Engineer: The target is a DUF2203 family protein from Gammaproteobacteria.

Target sequence: MKLILDSSTFNDLQARFTAEIVTRIKIKLQEAAIESDRLEDLTAEIALSIAGVIDDLAGIDSDGVEVHPYLTFRTDDETLLHWGENAYTHEQVYGAMRKLFQRSP

Starting minibinder: SAEERRRRRQRRREELLDIFKVFDRLALSGRMNAEALAAFDVSGFSPEARAVHDEVVRLVGDALANGSRDFSAAYRVFAEAFGPVAEEEELD

The two are predicted to dock like this:
């Protein structure tokens, strides 16, 4: 298993990964009958909070055990892509929200 | 210069992240109040980061004044603030 630094490819995969998460949050809120006028804000809130966990921003300490997530993407049986430091999943949420909710500036 | 723009962008990115971490931890702990968030010192931060901090403090304060702990509008402000940073980086 090789760990490869390729920030451009990583960012593309991360954007797709983030979009999937955001979509699933929206769908589940709709299934729970969350009203349309609150749907976008709640989707953003949950997505950004989870992205923060993925990006190691939460300061996870479970019974004295620190958890430091480090996002990678497997591209084949022997290769993992990484960003080098912490992933910036939280920065991908805005783009995913725009696409999913068809926001225009 | 391109290097100066990158350093300024990276600093702003880190400043926004510092503010978000304080906000998110307070929100999740159930200990959010506008004064606690306002006390986080942003005086040395970029104008853009200070503006985000001000807006989030206002949104939190408004929600709490109405008896609400729904901070989703503040989360949306952060999401919108983080997005342009990534877009600017791609342009350089």
């Amino acid at each position: 298993m090789k760990l490869i630094l390729d920030s451009s490819t990583f960012n593309d995969l991360q954007a797709r990964f983030t979009a999937e998460i955001v979509t699933r949050i929206k769908i589940k809120l709709q299934e729970a009958a969350i009203e349309s006028d609150r749907l976008e804000d709640l989707t953003a809130e949950i997505a950004l909070s989870i992205a923060g966990v993925i990006d190691d921003l939460a300061g996870i300490d479970s019974d004295g055990v620190e958890v430091h997530p480090y996002l990678t993407f497997r591209t084949d049986d022997e290769t993992l892509l990484h960003w080098g430091e912490n992933a910036y999943t939280h920065e991908q949420v805005y783009g995913a929200m725009r696409k999913l909710f068809q926001r225009s500036p | 210069s391109a290097e100066e723009r990158r350093r300024r962008r990276q600093r702003r990115r880190e400043e926004l992240l510092d503010i978000f971490k304080v906000f998110d931890r307070l929100a999740l702990s159930g200990r959010m109040n506008a004064e606690a968030l306002a006390a986080f010192d942003v005086s040395g931060f970029s104008p853009e980061a200070r503006a985000v901090h001000d807006e989030v403090v206002r949104l939190v304060g408004d929600a709490l004044a109405n008896g609400s702990r729904d901070f989703s509008a503040a989360y949306r402000v952060f999401a919108e603030a983080f997005g342009p940073v990534a877009e600017e980086e791609e342009l350089d």

Analyst: All structures and effects on binding here are computer predictions, not measurements.

Engineer: What happens with Leu28Asn, Phe82Lys and Gly83Asn in the binder?

Analyst: Phe82 rests against the target's Leu48, His90 and Glu91, while Leu28 grazes target Ser49 and Gly83 grazes target Glu91 and Tyr94. The variant ranks worse and has no reliable bound pose. Replacing a packed aromatic ring with a charge is a plausible cause, though the three effects cannot be separated. The starting design stays as the reference for comparison.

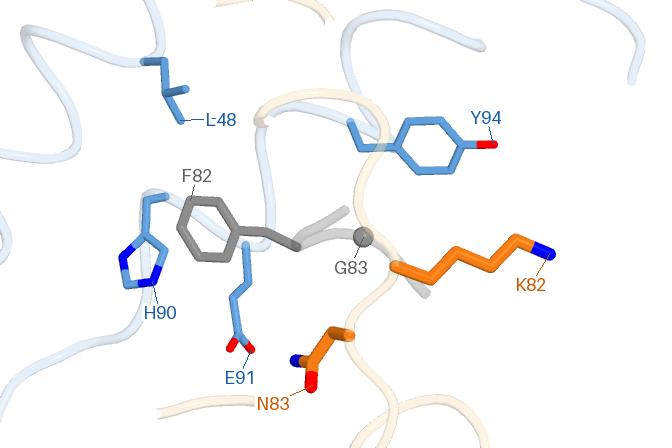
Phe82Lys and Gly83Asn overlaid on the reference pose near target Leu48, His90, Glu91 and Tyr94, with old side chains gray, new ones orange and target residues blue. The close-ups each come from a single predicted structure, whose polar contacts are dashed; the text follows the consensus of the predictions, so the two can differ.

Engineer: How about Leu17Val, Arg76Trp and Glu90Ala?

Analyst: Leu17 touches target Leu57 and His90, and Glu90 has no steady partner. Arg76, on helix 4, forms salt bridges with target Glu40 and Asp41 but lies near the target's like-charged Arg103. Predicted affinity is far higher, and this becomes the reference.

Val17 keeps the same partners, Ala90 has none, and Trp76 lies against target Ala44, Tyr94, Met97 and Arg103. A broad ring probably suits that largely nonpolar patch better than a charge does, though it is not tested alone. Elsewhere, binder Arg25 gains a hydrogen bond to the backbone of target Ala58, while binder Glu80 loses its salt bridge to target Arg103.

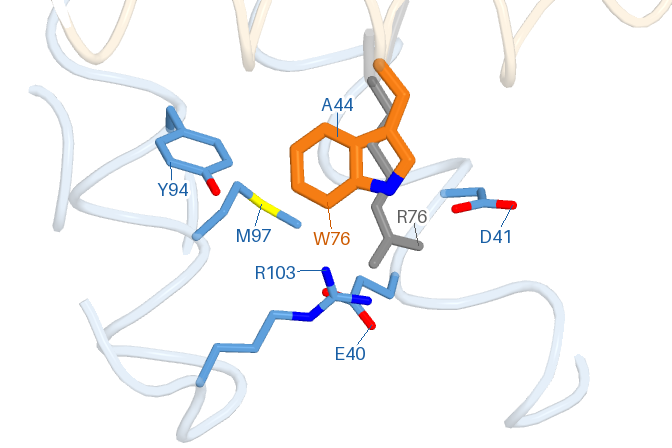
Arg76Trp among target Glu40, Asp41, Ala44, Tyr94, Met97 and Arg103.

Engineer: And Asp24Glu with Glu80Arg?

Analyst: Asp24, on helix 1, only just reaches target Ser49, and Glu80 leans on target Tyr94. This pair ranks better and is carried forward. Glu24 packs against Ser49 and hydrogen-bonds to it, probably thanks to its extra methylene. Arg80 still meets Tyr94. The gain comes despite binder Arg25 losing its hydrogen bonds to the target backbone.

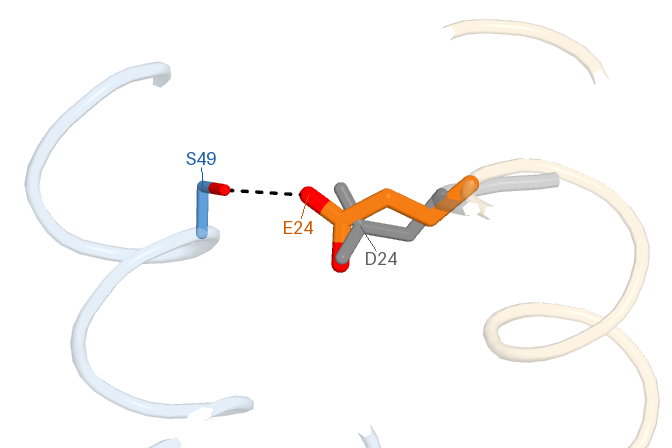
Asp24Glu beside target Ser49.

Engineer: What do Phe78Leu, Val85Ile and Ala86Ile do?

Analyst: All are on helix 4, where Phe78 brushes target Leu48, and Val85 and Ala86 touch target Glu91. Predicted affinity is higher, so all three join the reference. Leu78 and Ile85 keep those contacts, while Ile86 packs against target Glu91 and Gln92 and makes a backbone hydrogen bond to Glu91. Binder Ala79 also now meets Leu48, suggesting that the helix sits more snugly.

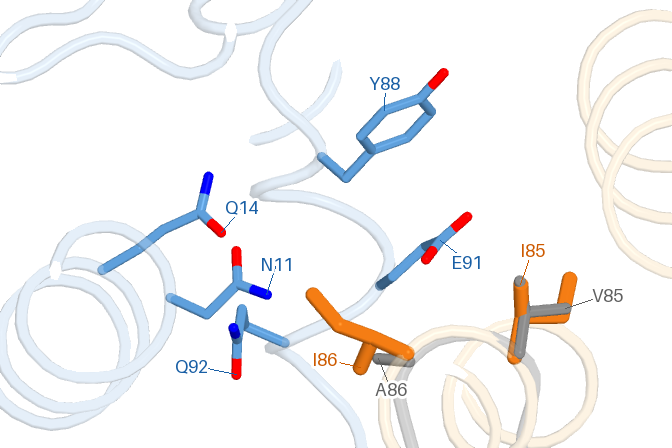
Ala86Ile and Val85Ile near target Tyr88, Glu91 and Gln92.

Engineer: What about Trp76Arg, Arg80Glu and Ile86Ala?

Analyst: Trp76 now covers target Glu40, Ala44, Tyr94 and Met97, Arg80 touches Tyr94, and Ile86 meets target Glu91 and Gln92. The variant ranks worse. Arg76 regains its salt bridges but leaves Tyr94 and Met97, and Glu80 keeps Tyr94. Ala86 loses Gln92 and the hydrogen bond. The salt bridges apparently do not repay the lost packing.

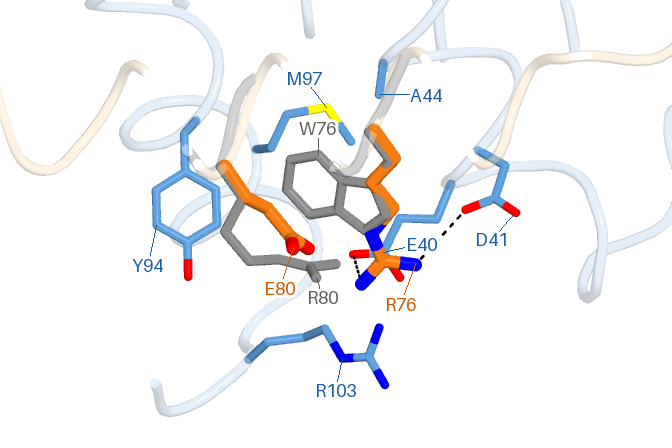
Trp76Arg and Arg80Glu near target Glu40, Asp41, Tyr94 and Met97.

Engineer: How do Gln10Glu, Arg13Tyr and Tyr75Phe fare?

Analyst: Gln10 skims target Tyr88. Arg13 packs against that ring and forms a salt bridge with target Glu91, and Tyr75 lies across target Glu45, Leu48 and Ser49. Predicted affinity is far lower, with no dependable placement of the binder. Losing the arginine's charge or the hydroxyl of Tyr75 could be responsible.

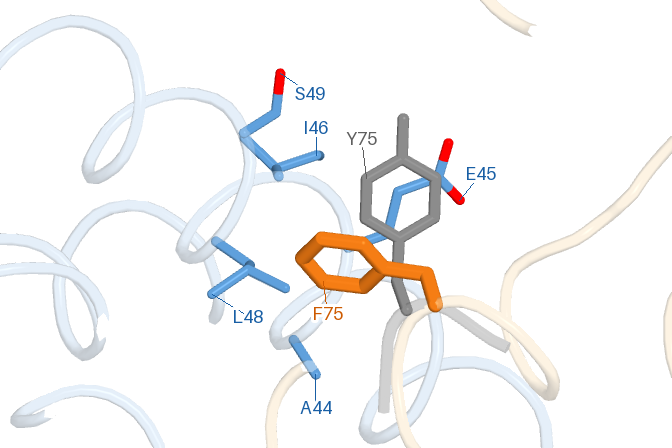
Tyr75Phe overlaid on the reference pose near target Glu45, Leu48 and Ser49.

Engineer: What comes of Ile85Glu, Ile86Gln and Glu89Phe?

Analyst: Both isoleucines rest on target Glu91, with Ile86 also reaching target Gln92, while Glu89 brushes target Asn11 and Trp83. This set ranks worse. None of the new residues holds a steady contact, and binder Ser72 and Ala79 part from target Leu42 and Leu48, respectively. Polar replacements probably loosen this end of helix 4, and Glu85 may be repelled by the target's Glu91.

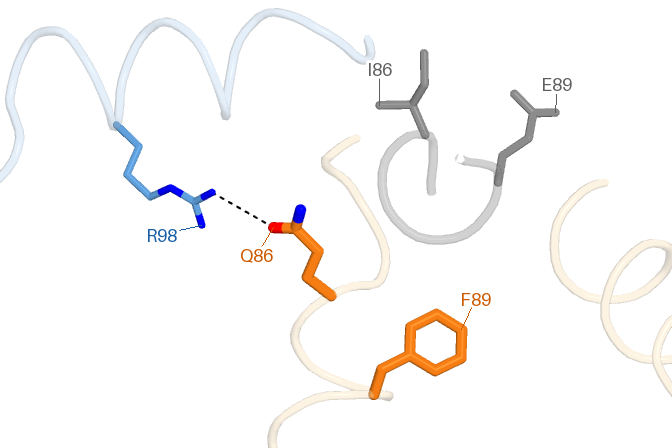
Ile86Gln and Glu89Phe with target Arg98, the reference binder overlaid on the variant's pose.

Engineer: And Phe20Met with Ser72Met?

Analyst: Phe20 sits against target Leu48 and Leu57. Ser72 hydrogen-bonds to target Arg38 and nestles against the target's Asp41, Leu42 and Glu45. This ranks far worse, and its pose is uncertain. Methionine may be too bulky for the serine's place, or too flexible to replace a flat ring against the leucines.

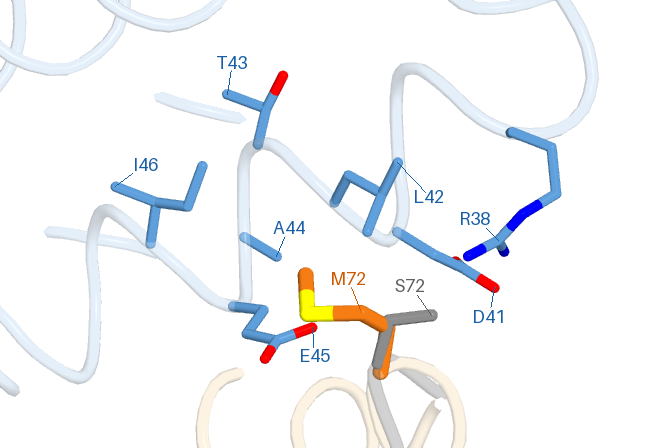
Ser72Met overlaid on the reference pose near target Arg38, Asp41, Leu42 and Glu45.

Engineer: What is the effect of Glu24Asp, Asp70Leu and Phe82His?

Analyst: Glu24 hydrogen-bonds to target Ser49. Asp70, in a loop, forms a salt bridge with target Arg38, though it lies near the like-charged target Glu45. Phe82 contacts target Leu48, His90 and Glu91. The variant has a much lower predicted affinity and cannot be placed reliably. The starting design docks with Asp24, so the missing loop charge or the more polar ring at 82 is the likelier cause.

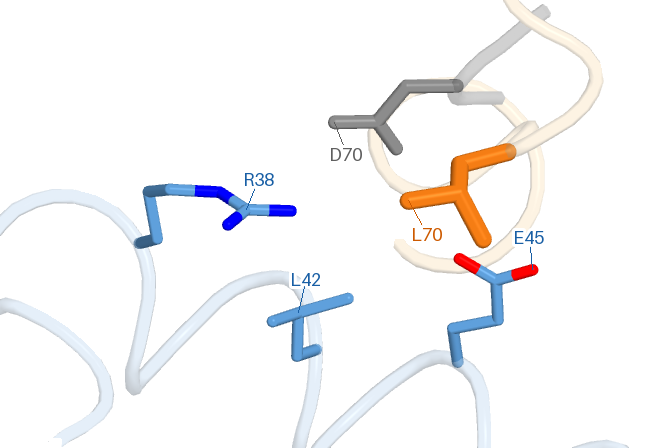
Asp70Leu near target Arg38, Leu42 and Glu45.

Engineer: How does Phe82Thr with Glu87Thr compare?

Analyst: Phe82 has those same partners, and Glu87 forms a salt bridge with target Arg98. The pair ranks far worse, with no trustworthy pose. Lysine, histidine and threonine at 82 all coincide with that uncertainty, which suggests that the site needs a large nonpolar ring, although each comes with other substitutions.

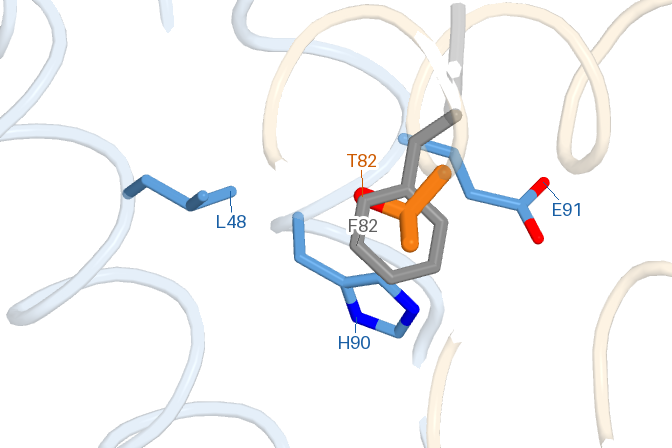
Phe82Thr overlaid on the reference pose near target Leu48, His90 and Glu91.

Engineer: What about Ala27Val, Trp76Arg and Ile86Ala?

Analyst: Ala27 has no lasting contact. Trp76 spans target Glu40, Ala44, Tyr94 and Met97, and Ile86 lies on target Glu91 and Gln92. Predicted affinity is lower. Val27 finds no partner, Arg76 trades Tyr94 and Met97 for salt bridges to target Glu40 and Asp41, and Ala86 keeps only its packing against Glu91. Reduced packing along helix 4 is again the likely reason.

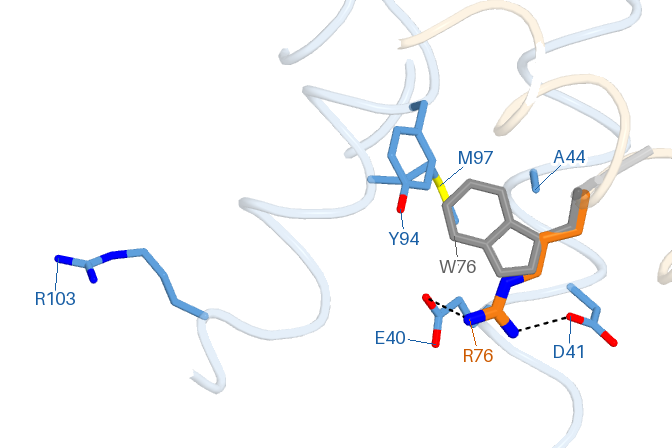
Trp76Arg among target Glu40, Asp41, Ala44, Tyr94 and Met97.

Engineer: And Glu24Gln, Leu78Lys and Glu89Lys?

Analyst: Glu24 holds its hydrogen bond to target Ser49. Leu78 lightly touches target Leu48, as Glu89 does target Asn11 and Trp83. Together they rank far worse, and the binder's position is unresolved. All three make the binder more positive, and a lysine at 78 might disturb its own nonpolar packing, but no contacts are available to settle the cause.

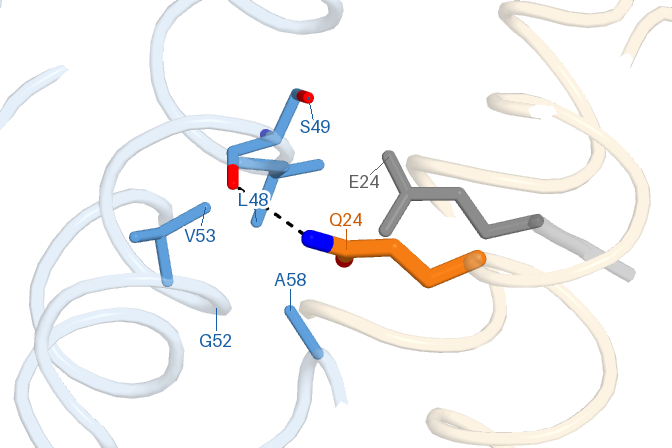
Glu24Gln near target Leu48, Ser49 and Gly52.

Engineer: What happens with Leu26Tyr, Ile86Ala and Glu89Asp?

Analyst: Leu26 has no regular partner on the target, Ile86 meets target Glu91 and Gln92, and Glu89 skims target Asn11 and Trp83. Predicted affinity comes out lower. Tyr26 gains no contact, Ala86 loses Gln92 and the hydrogen bond, and Asp89 sits near the like-charged Glu91. Because binder Trp76 is retained, this hints that Ile86 matters in its own right, though repulsion at 89 could contribute.

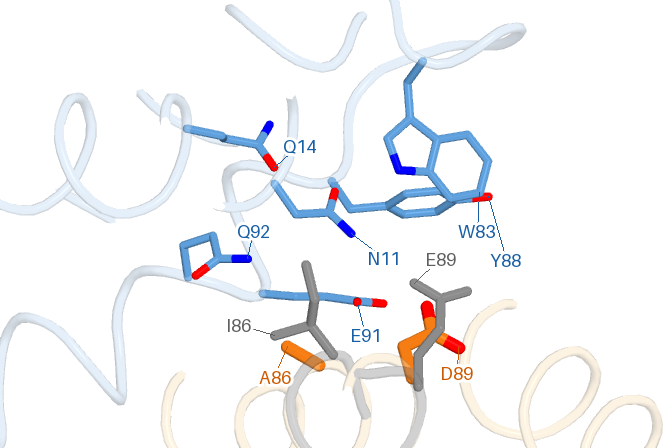
Ile86Ala and Glu89Asp near target Asn11, Trp83, Glu91 and Gln92.

Engineer: How do Ala2Arg, Gln10Glu and Arg11Gln fare?

Analyst: These lie early in helix 1, and only Gln10 reaches the target, grazing its Tyr88. The variant ranks about the same, so the reference stays. None of the new residues makes a steady contact, which probably explains the tolerance. That also points to Arg13Tyr or Tyr75Phe as the source of the large loss seen earlier with Gln10Glu.

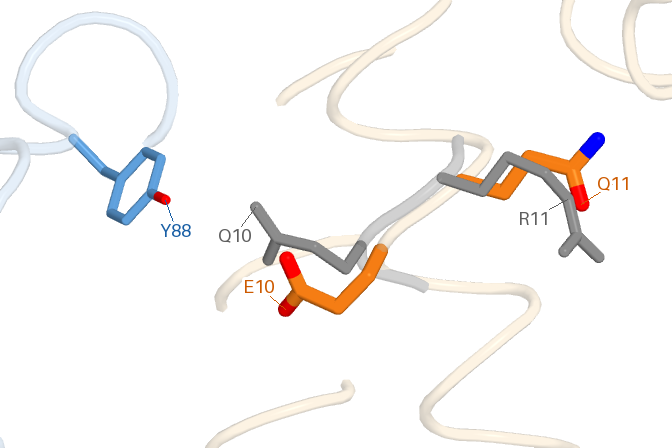
Gln10Glu and Arg11Gln with target Tyr88.

Engineer: What if Gln10Glu comes with Trp76Arg and Ile86Ala?

Analyst: Gln10 brushes target Tyr88, Trp76 covers the patch around target Tyr94 and Met97, and Ile86 rests on target Glu91 and Gln92. This combination ranks worse. Glu10 has no stable partner, Arg76 pairs with target Glu40 and Asp41, and Ala86 hardly reaches Glu91. Since Gln10Glu appears tolerated, the helix 4 substitutions probably account for the loss.

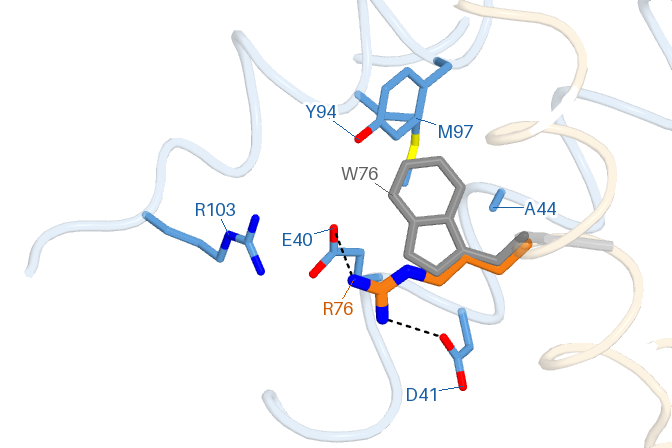
Trp76Arg near target Glu40, Asp41, Tyr94, Met97 and Arg103.

Engineer: And Val17His with Ser72Trp?

Analyst: Val17 touches target Leu57, while Ser72 hydrogen-bonds to target Arg38 and fits against target Asp41, Leu42 and Glu45. Predicted affinity is far lower, and no convincing pose emerges. Like methionine, tryptophan may be too large for position 72, although a polar histidine beside Leu57 could also be costly.

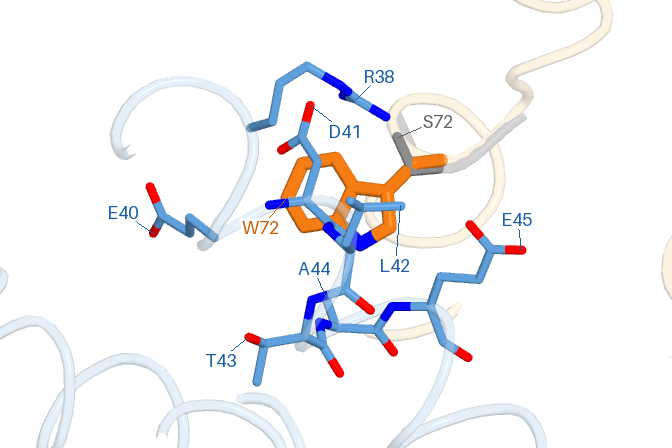
Ser72Trp overlaid on the reference pose near target Arg38, Asp41, Leu42 and Glu45.

Engineer: Which design is best overall?

Analyst: The current reference, which carries Leu17Val, Asp24Glu, Arg76Trp, Phe78Leu, Glu80Arg, Val85Ile, Ala86Ile and Glu90Ala. It ranks far better than the start, and its interface is predicted with confidence.

Final sequence: SAEERRRRRQRRREELVDIFKVFERLALSGRMNAEALAAFDVSGFSPEARAVHDEVVRLVGDALANGSRDFSAAYWVLARAFGPIIEEEALD

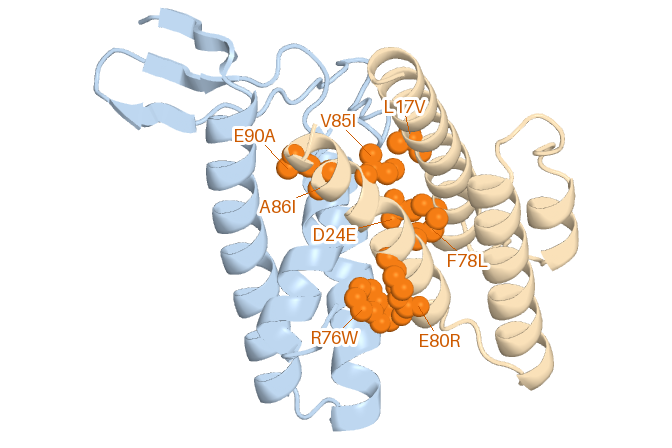
The whole final complex, with the target pale blue, the binder pale orange and the side chains that differ from the start as orange spheres.

Engineer: So what does this target want from a binder?

Analyst: The predictions favor two helices laying nonpolar side chains against it. On the binder's helix 1, Val17 and Phe20 cover target Leu57. On helix 4, the rings of Tyr75 and Phe82 meet target Leu48, a broad aromatic at 76 covers target Ala44, Tyr94 and Met97, and isoleucines at 85 and 86 lie along target Glu91.

Around these, the favored design keeps matched polar partners: binder Arg13 with target Glu91, binder Glu24 with target Ser49, binder Asp70 and Ser72 with target Arg38, and binder Glu87 with target Arg98. Binder positions 2, 10 and 11 appear tolerant.

The predictions argue against bulk at 72, polar or charged residues at 82, small or polar ones at 86, and trading the tryptophan at 76 for salt bridges. Every variant combines substitutions, so each of these preferences remains an inference.